# Substitutions in a minibinder designed against Leptospira FlgN

The target was the flagellar protein FlgN from Leptospira.

Target sequence: MKQISYKHLLQKKIQLLNSLITNLKREEELLSYRDADTAVKIEFKNETLVRKLEELDAEISEHQELDVHTEEEIALSETVFSKLDEARSLQQKVQELLVFEMNESKKEYWEFSIKRRLKSHLVFSSGLSWTKNYC

Starting binder: MSSSGGPGSIEERAKIMPEILKAERTKALKQLFDQLLKYFKRKGYSEEEIEEIKEAMEEIVEEMEEQ

Predicted starting complex, target first:
């Protein structure tokens, strides 16, 4: 019904970027508690946000043919850049933390497998029972 | 394996996202600079002044693409 203005498109992009930044900050926090499973679920949601950003870019490109942009629209464009820079920095940090967690999970799996084999030999030989934490 | 990946698939997706955001950041900066050049032309900056600003903008974009 009403045509979507360039200003409105930029405001929508900023809203999507704010959501992405919020999610990335939460992922960083979750990873500080070693909750990689929840952080990964949020990262999958972030893929949806990025797809919406790309769709919005197509609409924004249709408006780039305008020769004149208001000072307000220029300020919103600067805000879009600033939010993307922040999101990229946060994504880099989250990527490093996720890679670390994946490597630690692989290491823990190997250690658990070895401990399980050793526990099996020790229980057979000594008859000791082991706590859940030792497995 | 199915279309839903295990840990390796997740790691691959996580590595791609920073590059997507880097590309989006560069696109947004170029769009901002194009708008600023049009604004400066409206304000009466000379062609020589515009060219100097454009060269500085190009250097900033190149540096941004390295980060």
């Amino acid at each position: 019904m009403k045509q979507i203005s360039y200003k409105h498109l930029l405001q929508k992009k900023i809203q999507l970027l704010n959501s992405l930044i919020t999610n990335l900050k939460r992922e960083e926090e979750l990873l500080s508690y070693r909750d990689a499973d929840t952080a990964v679920k949020i990262e999958f949601k972030n893929e949806t946000l990025v797809r919406k950003l790309e769709e919005l870019d197509a609409e924004i490109s249709e408006h780039q043919e305008l020769d004149v942009h208001t000072e307000e629209e220029i300020a919103l464009s600067e805000t879009v850049f600033s939010k993307l820079d922040e999101a990229r920095s946060l994504q880099q940090k989250v990527q490093e933390l996720l890679v670390f967690e994946m490597n630690e999970s692989k290491k823990e799996y190997w250690e658990f497998s070895i401990k399980r084999r050793l526990k099996s030999h020790l229980v057979f030989s000594s008859g000791l029972s082991w706590t859940k934490n030792y497995c | 394996m199915s279309s839903s990946g295990g840990p390796g698939s997740i790691e691959e997706r996580a590595k791609i996202m920073p590059e997507i955001l880097k590309a989006e950041r560069t696109k947004a900066l170029k769009q901002l600079f194009d708008q600023l050049l049009k604004y400066f032309k409206r304000k009466g900056y000379s062609e020589e002044e515009i060219e100097e600003i454009k060269e500085a903008m190009e250097e900033i974009v190149e540096e941004m693409e390295e980060q």

All structures and changes in binding described here were predicted by computation, not measured.

## Step 1: K15Q and L32Y

Together, K15Q and L32Y were predicted to be advantageous, and this variant became the current lead. Binder Tyr32 kept leucine's packing against target Ser77 and Glu78 and also reached Ile74, while position 15 only grazed target Gln95 before and after. The larger ring may explain the gain, although neither substitution was tested alone.

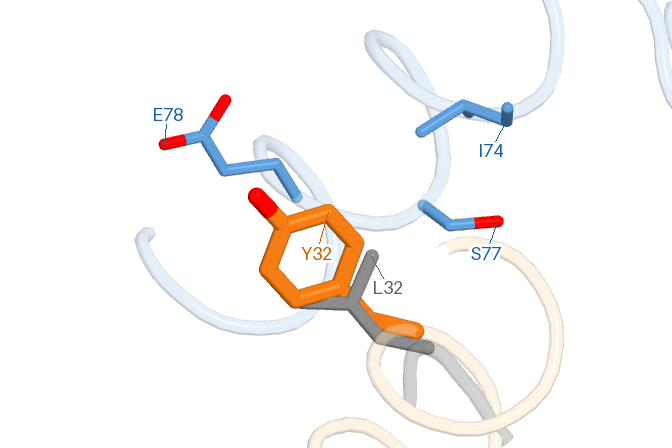
L32Y beside target Ile74, Ser77 and Glu78, with the old side chain gray, the new one orange and target residues blue. Dashes in these pictures mark polar contacts in a single prediction; some don't hold up in repeat predictions, and the text doesn't count them.

## Step 2: E11T and A14Q

With E11T and A14Q, the modelled interaction got much weaker. Binder Glu11 had made no consistent contact and Ala14 had only brushed target Gln95, so lost contacts did not explain the result. The variant could not be placed reliably.

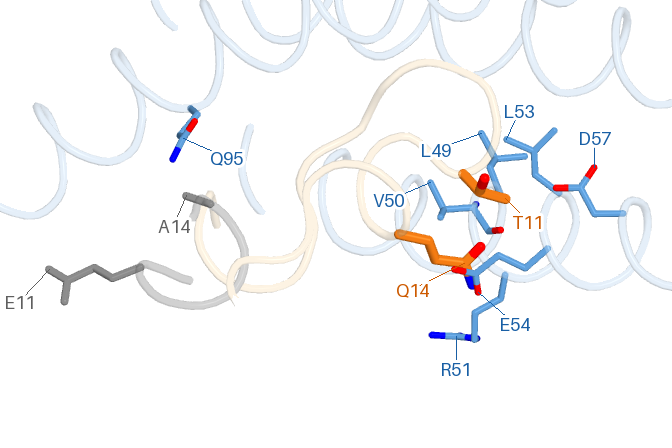
E11T and A14Q overlaid on the earlier pose, with target Val50, Glu54 and Gln95.

## Step 3: E11A and Y32R

E11A with Y32R was predicted to be highly damaging, leaving no dependable binding mode. Arginine replaced the binder ring that had covered target Ile74, Ser77 and Glu78 with a flexible, charged chain. This may have cost packing, but E11A could also have contributed.

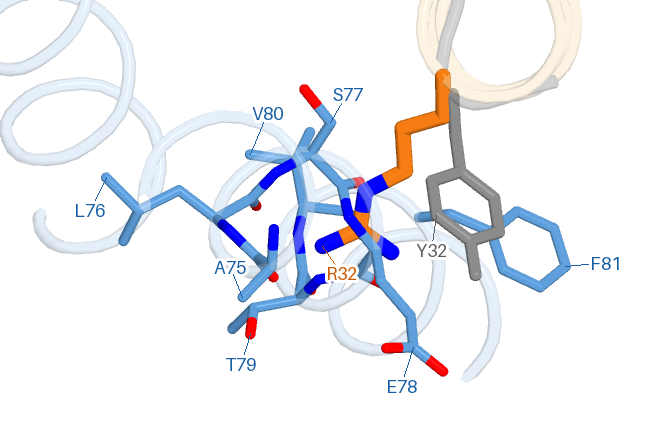
Y32R overlaid on the earlier pose, with target Ser77, Glu78 and Phe81.

## Step 4: I10P

The I10P variant was predicted to bind far more weakly, and its position on the target was uncertain. Binder Ile10, early in the first helix, had rested against target Met102. Proline probably gave up that hydrophobic contact and may have distorted the helix.

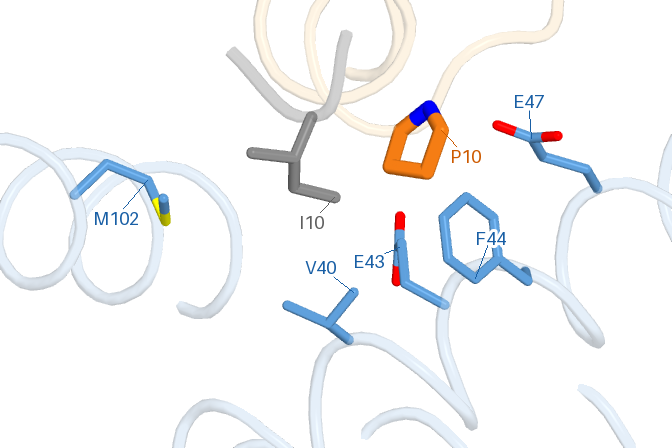
I10P overlaid on the earlier pose, with target Val40, Phe44 and Met102.

## Step 5: L29Q

L29Q was predicted to be strongly deleterious, and no reliable complex emerged. Binder Leu29 had lain against target Phe81. Glutamine is similar in size but polar, which suggests that this aromatic ring needed a nonpolar partner.

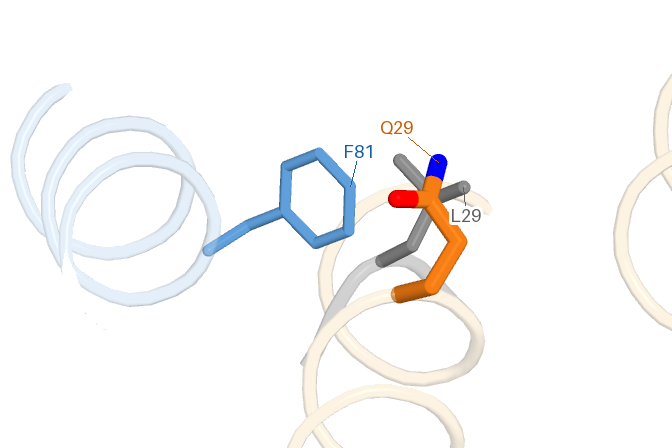
L29Q with target Phe81.

## Step 6: M17I and L21R

Combining M17I and L21R made the modelled interaction much weaker and the pose uncertain. Binder Met17 had contacted target Glu47, Val50 and Gln91, and Leu21 had nestled among target Leu20, Ala87, Arg88 and Gln91. Burying a positive charge beside Arg88 was a plausible cause, though the shorter, branched isoleucine may also have fitted poorly.

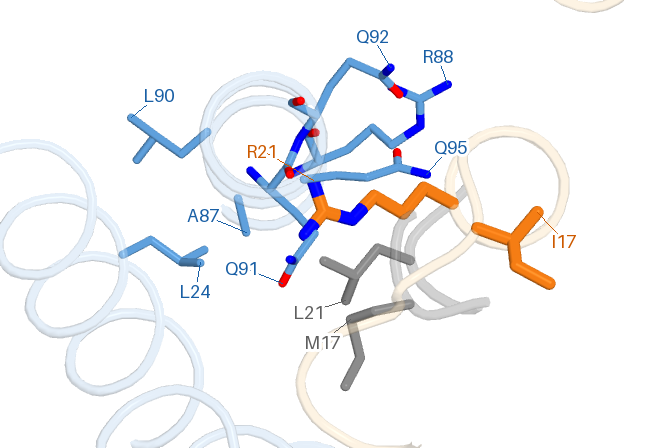
M17I and L21R overlaid on the earlier pose, with target Ala87, Arg88 and Gln91.

## Step 7: R25F

R25F was predicted to be highly damaging, with no well-defined pose. Binder Arg25 had packed against target Phe81, Leu84 and Asp85 and formed a salt bridge with Asp85. Phenylalanine could not form that bridge, a loss that apparently outweighed any relief of repulsion from nearby target Arg88.

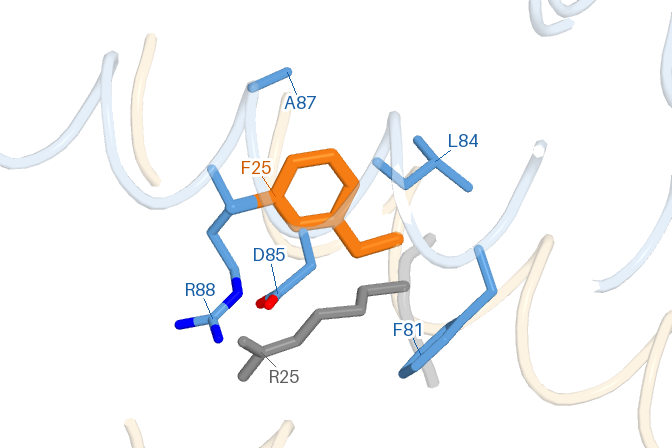
R25F with target Phe81, Leu84, Asp85 and Arg88.

## Step 8: Q35L

The Q35L variant was predicted to bind more tightly and became the current lead. Binder Gln35 had hydrogen-bonded to target Tyr6 and Ser77 and touched His69. Leucine instead packed among target Tyr6, Gln64, His69 and Ile74, while the backbone of binder Tyr32 gained a hydrogen bond to Ser77. Filling this partly hydrophobic site seemed to be worth more than glutamine's polar bonds.

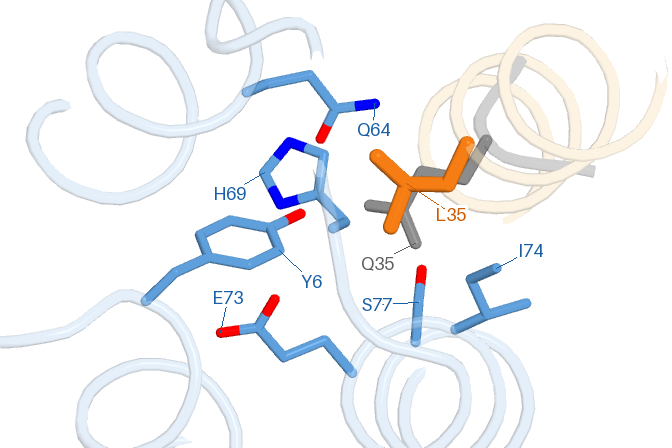
Q35L with target Tyr6, Gln64, His69, Ile74 and Ser77.

## Step 9: A14G and Y32F

The pair A14G and Y32F was predicted to be strongly deleterious and gave no trustworthy pose. Binder Ala14 had only skimmed target Glu43 and Gln95, but glycine may have loosened the helix. Phenylalanine removed just the hydroxyl of binder Tyr32, whose hydrogen bond to target Ser77 had used the backbone. The contacts did not single out either change.

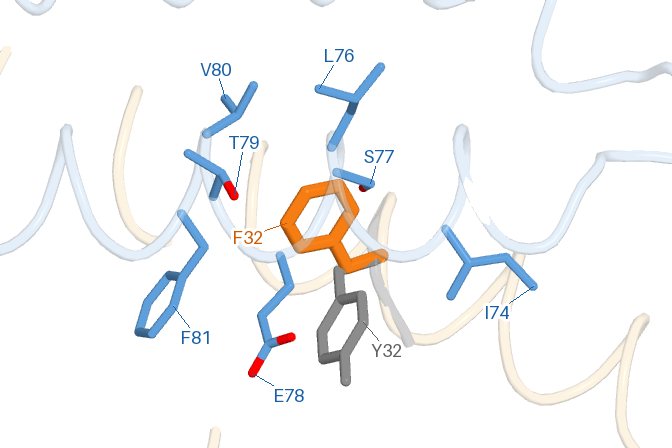
Y32F overlaid on the earlier pose, with target Ile74, Ser77 and Glu78.

## Step 10: D34N

D34N was predicted to be neutral and was not retained. Binder Asp34 had hydrogen-bonded to target Gln64, which asparagine scarcely reached. Neither that bond nor the negative charge appeared to matter much.

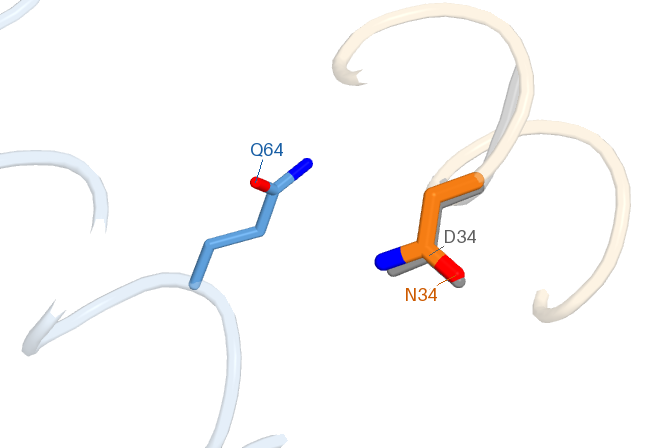
D34N with target Gln64.

## Step 11: M17H and Q67W

The variant carrying M17H and Q67W was predicted to bind far more weakly. Binder His17 kept methionine's contacts with target Val50 and Gln91, added Asn46 and Glu47, and hydrogen-bonded to Glu43. The binder's terminal residue, now Trp67, kept its backbone hydrogen bond to target Arg88. These contacts did not explain the loss, and showed that a more extensive interface need not be a better one.

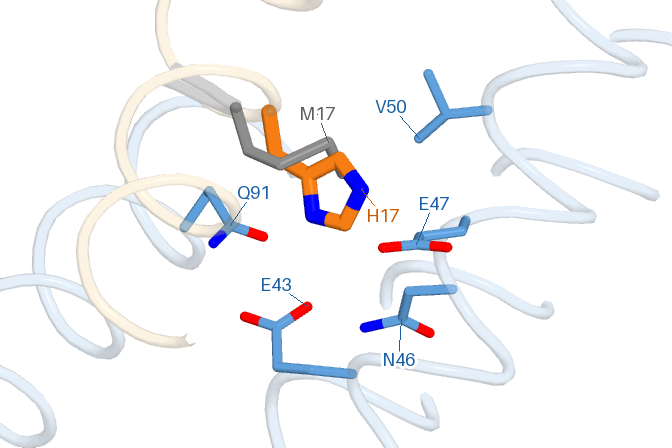
M17H with target Glu43, Asn46, Glu47, Val50 and Gln91.

## Step 12: P18V

P18V was predicted to be beneficial, giving a new current lead. Binder Pro18 had contacted target Gln91 and Gln95, whereas valine lay against Gln91 and Gln92. Binder Ile10, Glu11 and Gln15 gained packing on target Leu98, Val99 and Gln95, respectively, although binder Gln67 lost its bond to Arg88. Removing a proline from within the helix may have let its early turns settle against the target.

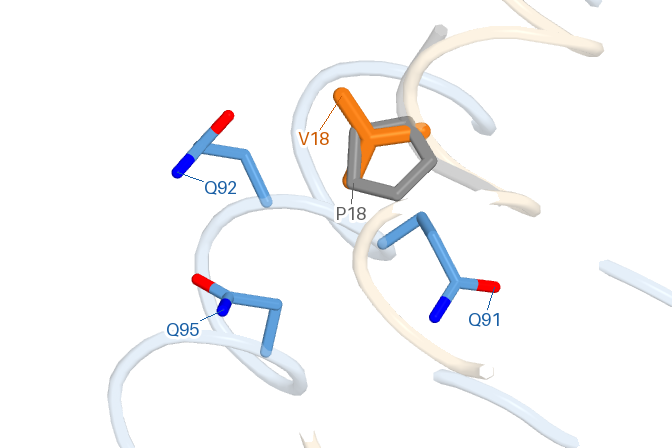
P18V with target Gln91, Gln92 and Gln95.

## Step 13: K38E

After K38E, the modelled interaction got much weaker. Binder Lys38 had donated a hydrogen bond to the backbone of target Gln64, which glutamate could not do. The new side chain made no lasting contact and the binder adopted a different pose, perhaps also because the reversed charge suited this acidic stretch of the target poorly.

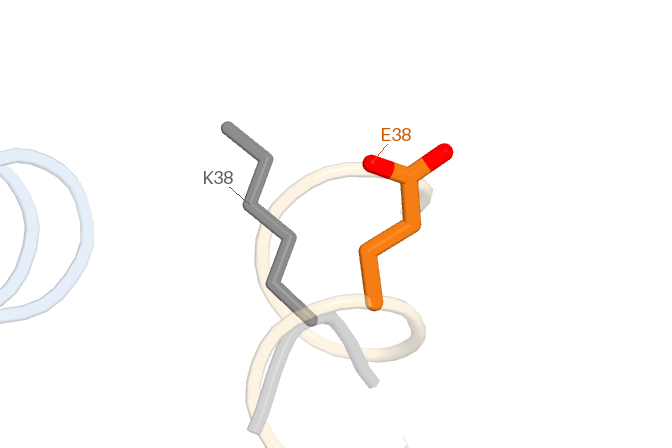
K38E with the old binder overlaid on the new pose and no target residue near enough to be drawn.

## Step 14: E24W and A28K

E24W together with A28K was predicted to be highly damaging, and the complex could not be modelled with confidence. Binder Glu24 had formed a salt bridge with target Lys13 and touched Leu84, despite lying near the acidic Glu54 and Asp57. Binder Ala28 had sat against target Phe81. Tryptophan removed the bridge, and either larger side chain may have crowded the interface.

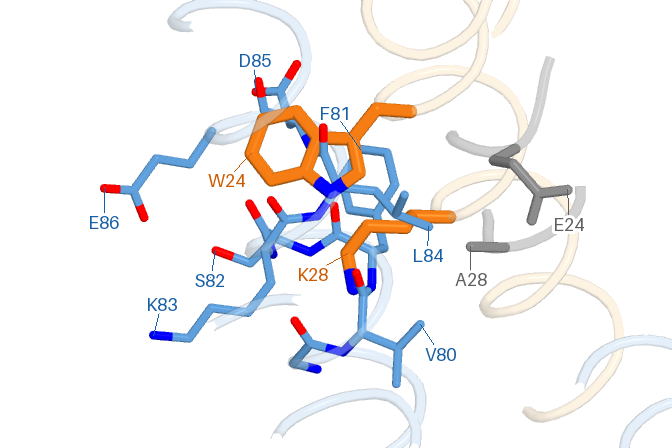
E24W and A28K overlaid on the earlier pose, with target Phe81, Leu84 and Asp85.

## Step 15: L21D

L21D was predicted to be strongly deleterious, again without a dependable pose. Aspartate replaced the binder leucine enclosed by target Leu20, Ala87, Arg88 and Gln91, and the neighbouring arginine did not rescue it. Together with step 6, this suggested that the site needed hydrophobic bulk rather than charge of either sign.

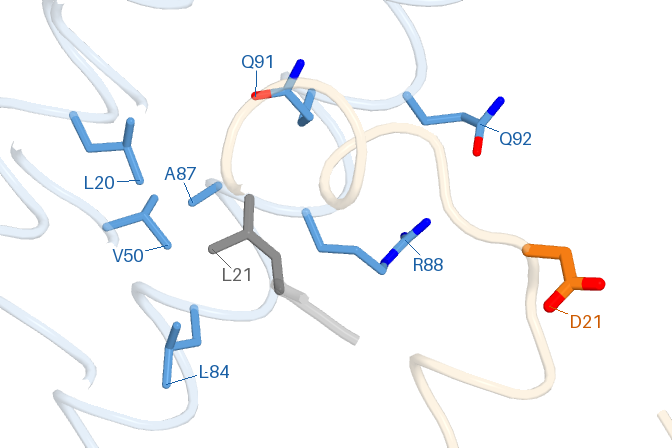
L21D overlaid on the earlier pose, with target Leu20, Ala87, Arg88 and Gln91.

## Step 16: Q31N and L36E

With Q31N and L36E, the binder was predicted to bind far more weakly, and its placement was unreliable. Binder Gln31 had packed against target Gln64 and bonded to it through the backbone, while Leu36 had contacted target Ile74. A charge against Ile74 seemed the likelier problem, but the shortening at position 31 could not be ruled out.

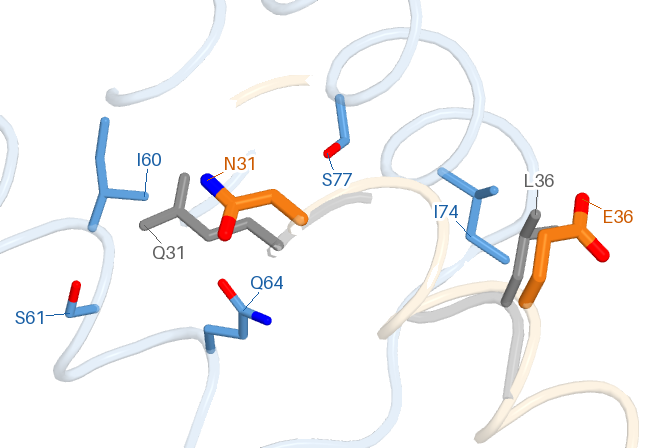
Q31N and L36E overlaid on the earlier pose, with target Gln64 and Ile74.

## Step 17: R42N

R42N was predicted to be tolerated, with essentially no change, and was not kept. Binder Arg42 had touched Val68 and hydrogen-bonded to the backbone of His69 in a target loop. Asparagine made no persistent contact, so these peripheral interactions appeared dispensable.

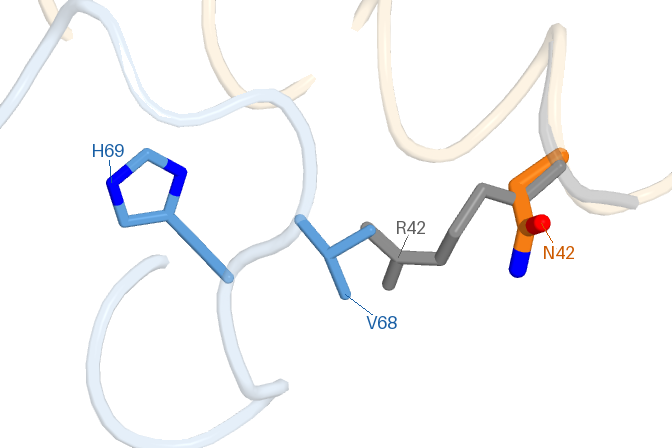
R42N with target Val68 and His69.

## Final design and what the predictions favor

The best design came from step 12 and carried K15Q, P18V, L32Y and Q35L. Its interface was confidently modelled, and it was predicted to bind far more tightly than the starting binder.

Final binder: MSSSGGPGSIEERAQIMVEILKAERTKALKQYFDLLLKYFKRKGYSEEEIEEIKEAMEEIVEEMEEQ

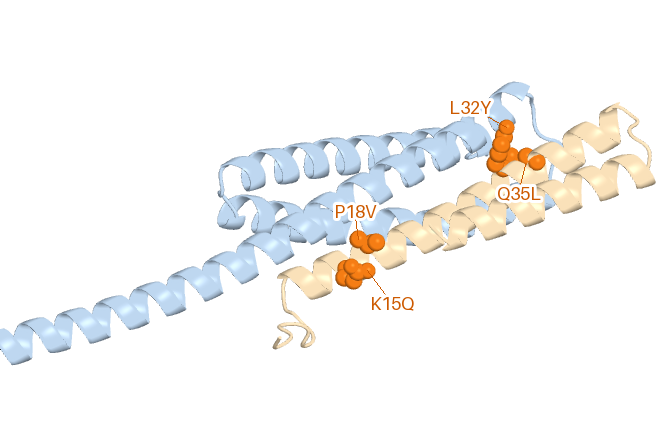
The final complex, with the target pale blue, the binder pale orange and side chains differing from the start as orange spheres.

The predictions favored a long first helix presenting hydrophobic side chains: binder Ile10 against target Phe44, Leu98 and Met102, Leu21 between target Leu20 and Ala87, Leu29 on target Phe81, and Leu35 beside target Tyr6 and Ile74. Valine was preferred to proline at binder position 18. Paired substitutions gave less certain support for keeping Met17, a small residue at 28, and Tyr32 and Leu36 against target Ile74.

The polar contacts that appeared most valuable linked binder Arg25 to target Asp85 and binder Lys38 to the backbone of target Gln64, whereas binder positions 34 and 42 accepted asparagine. The predictions argued against proline at binder position 10 or 18, charge at 21, a polar residue at 29, and giving up the positive side chains at 25 and 38.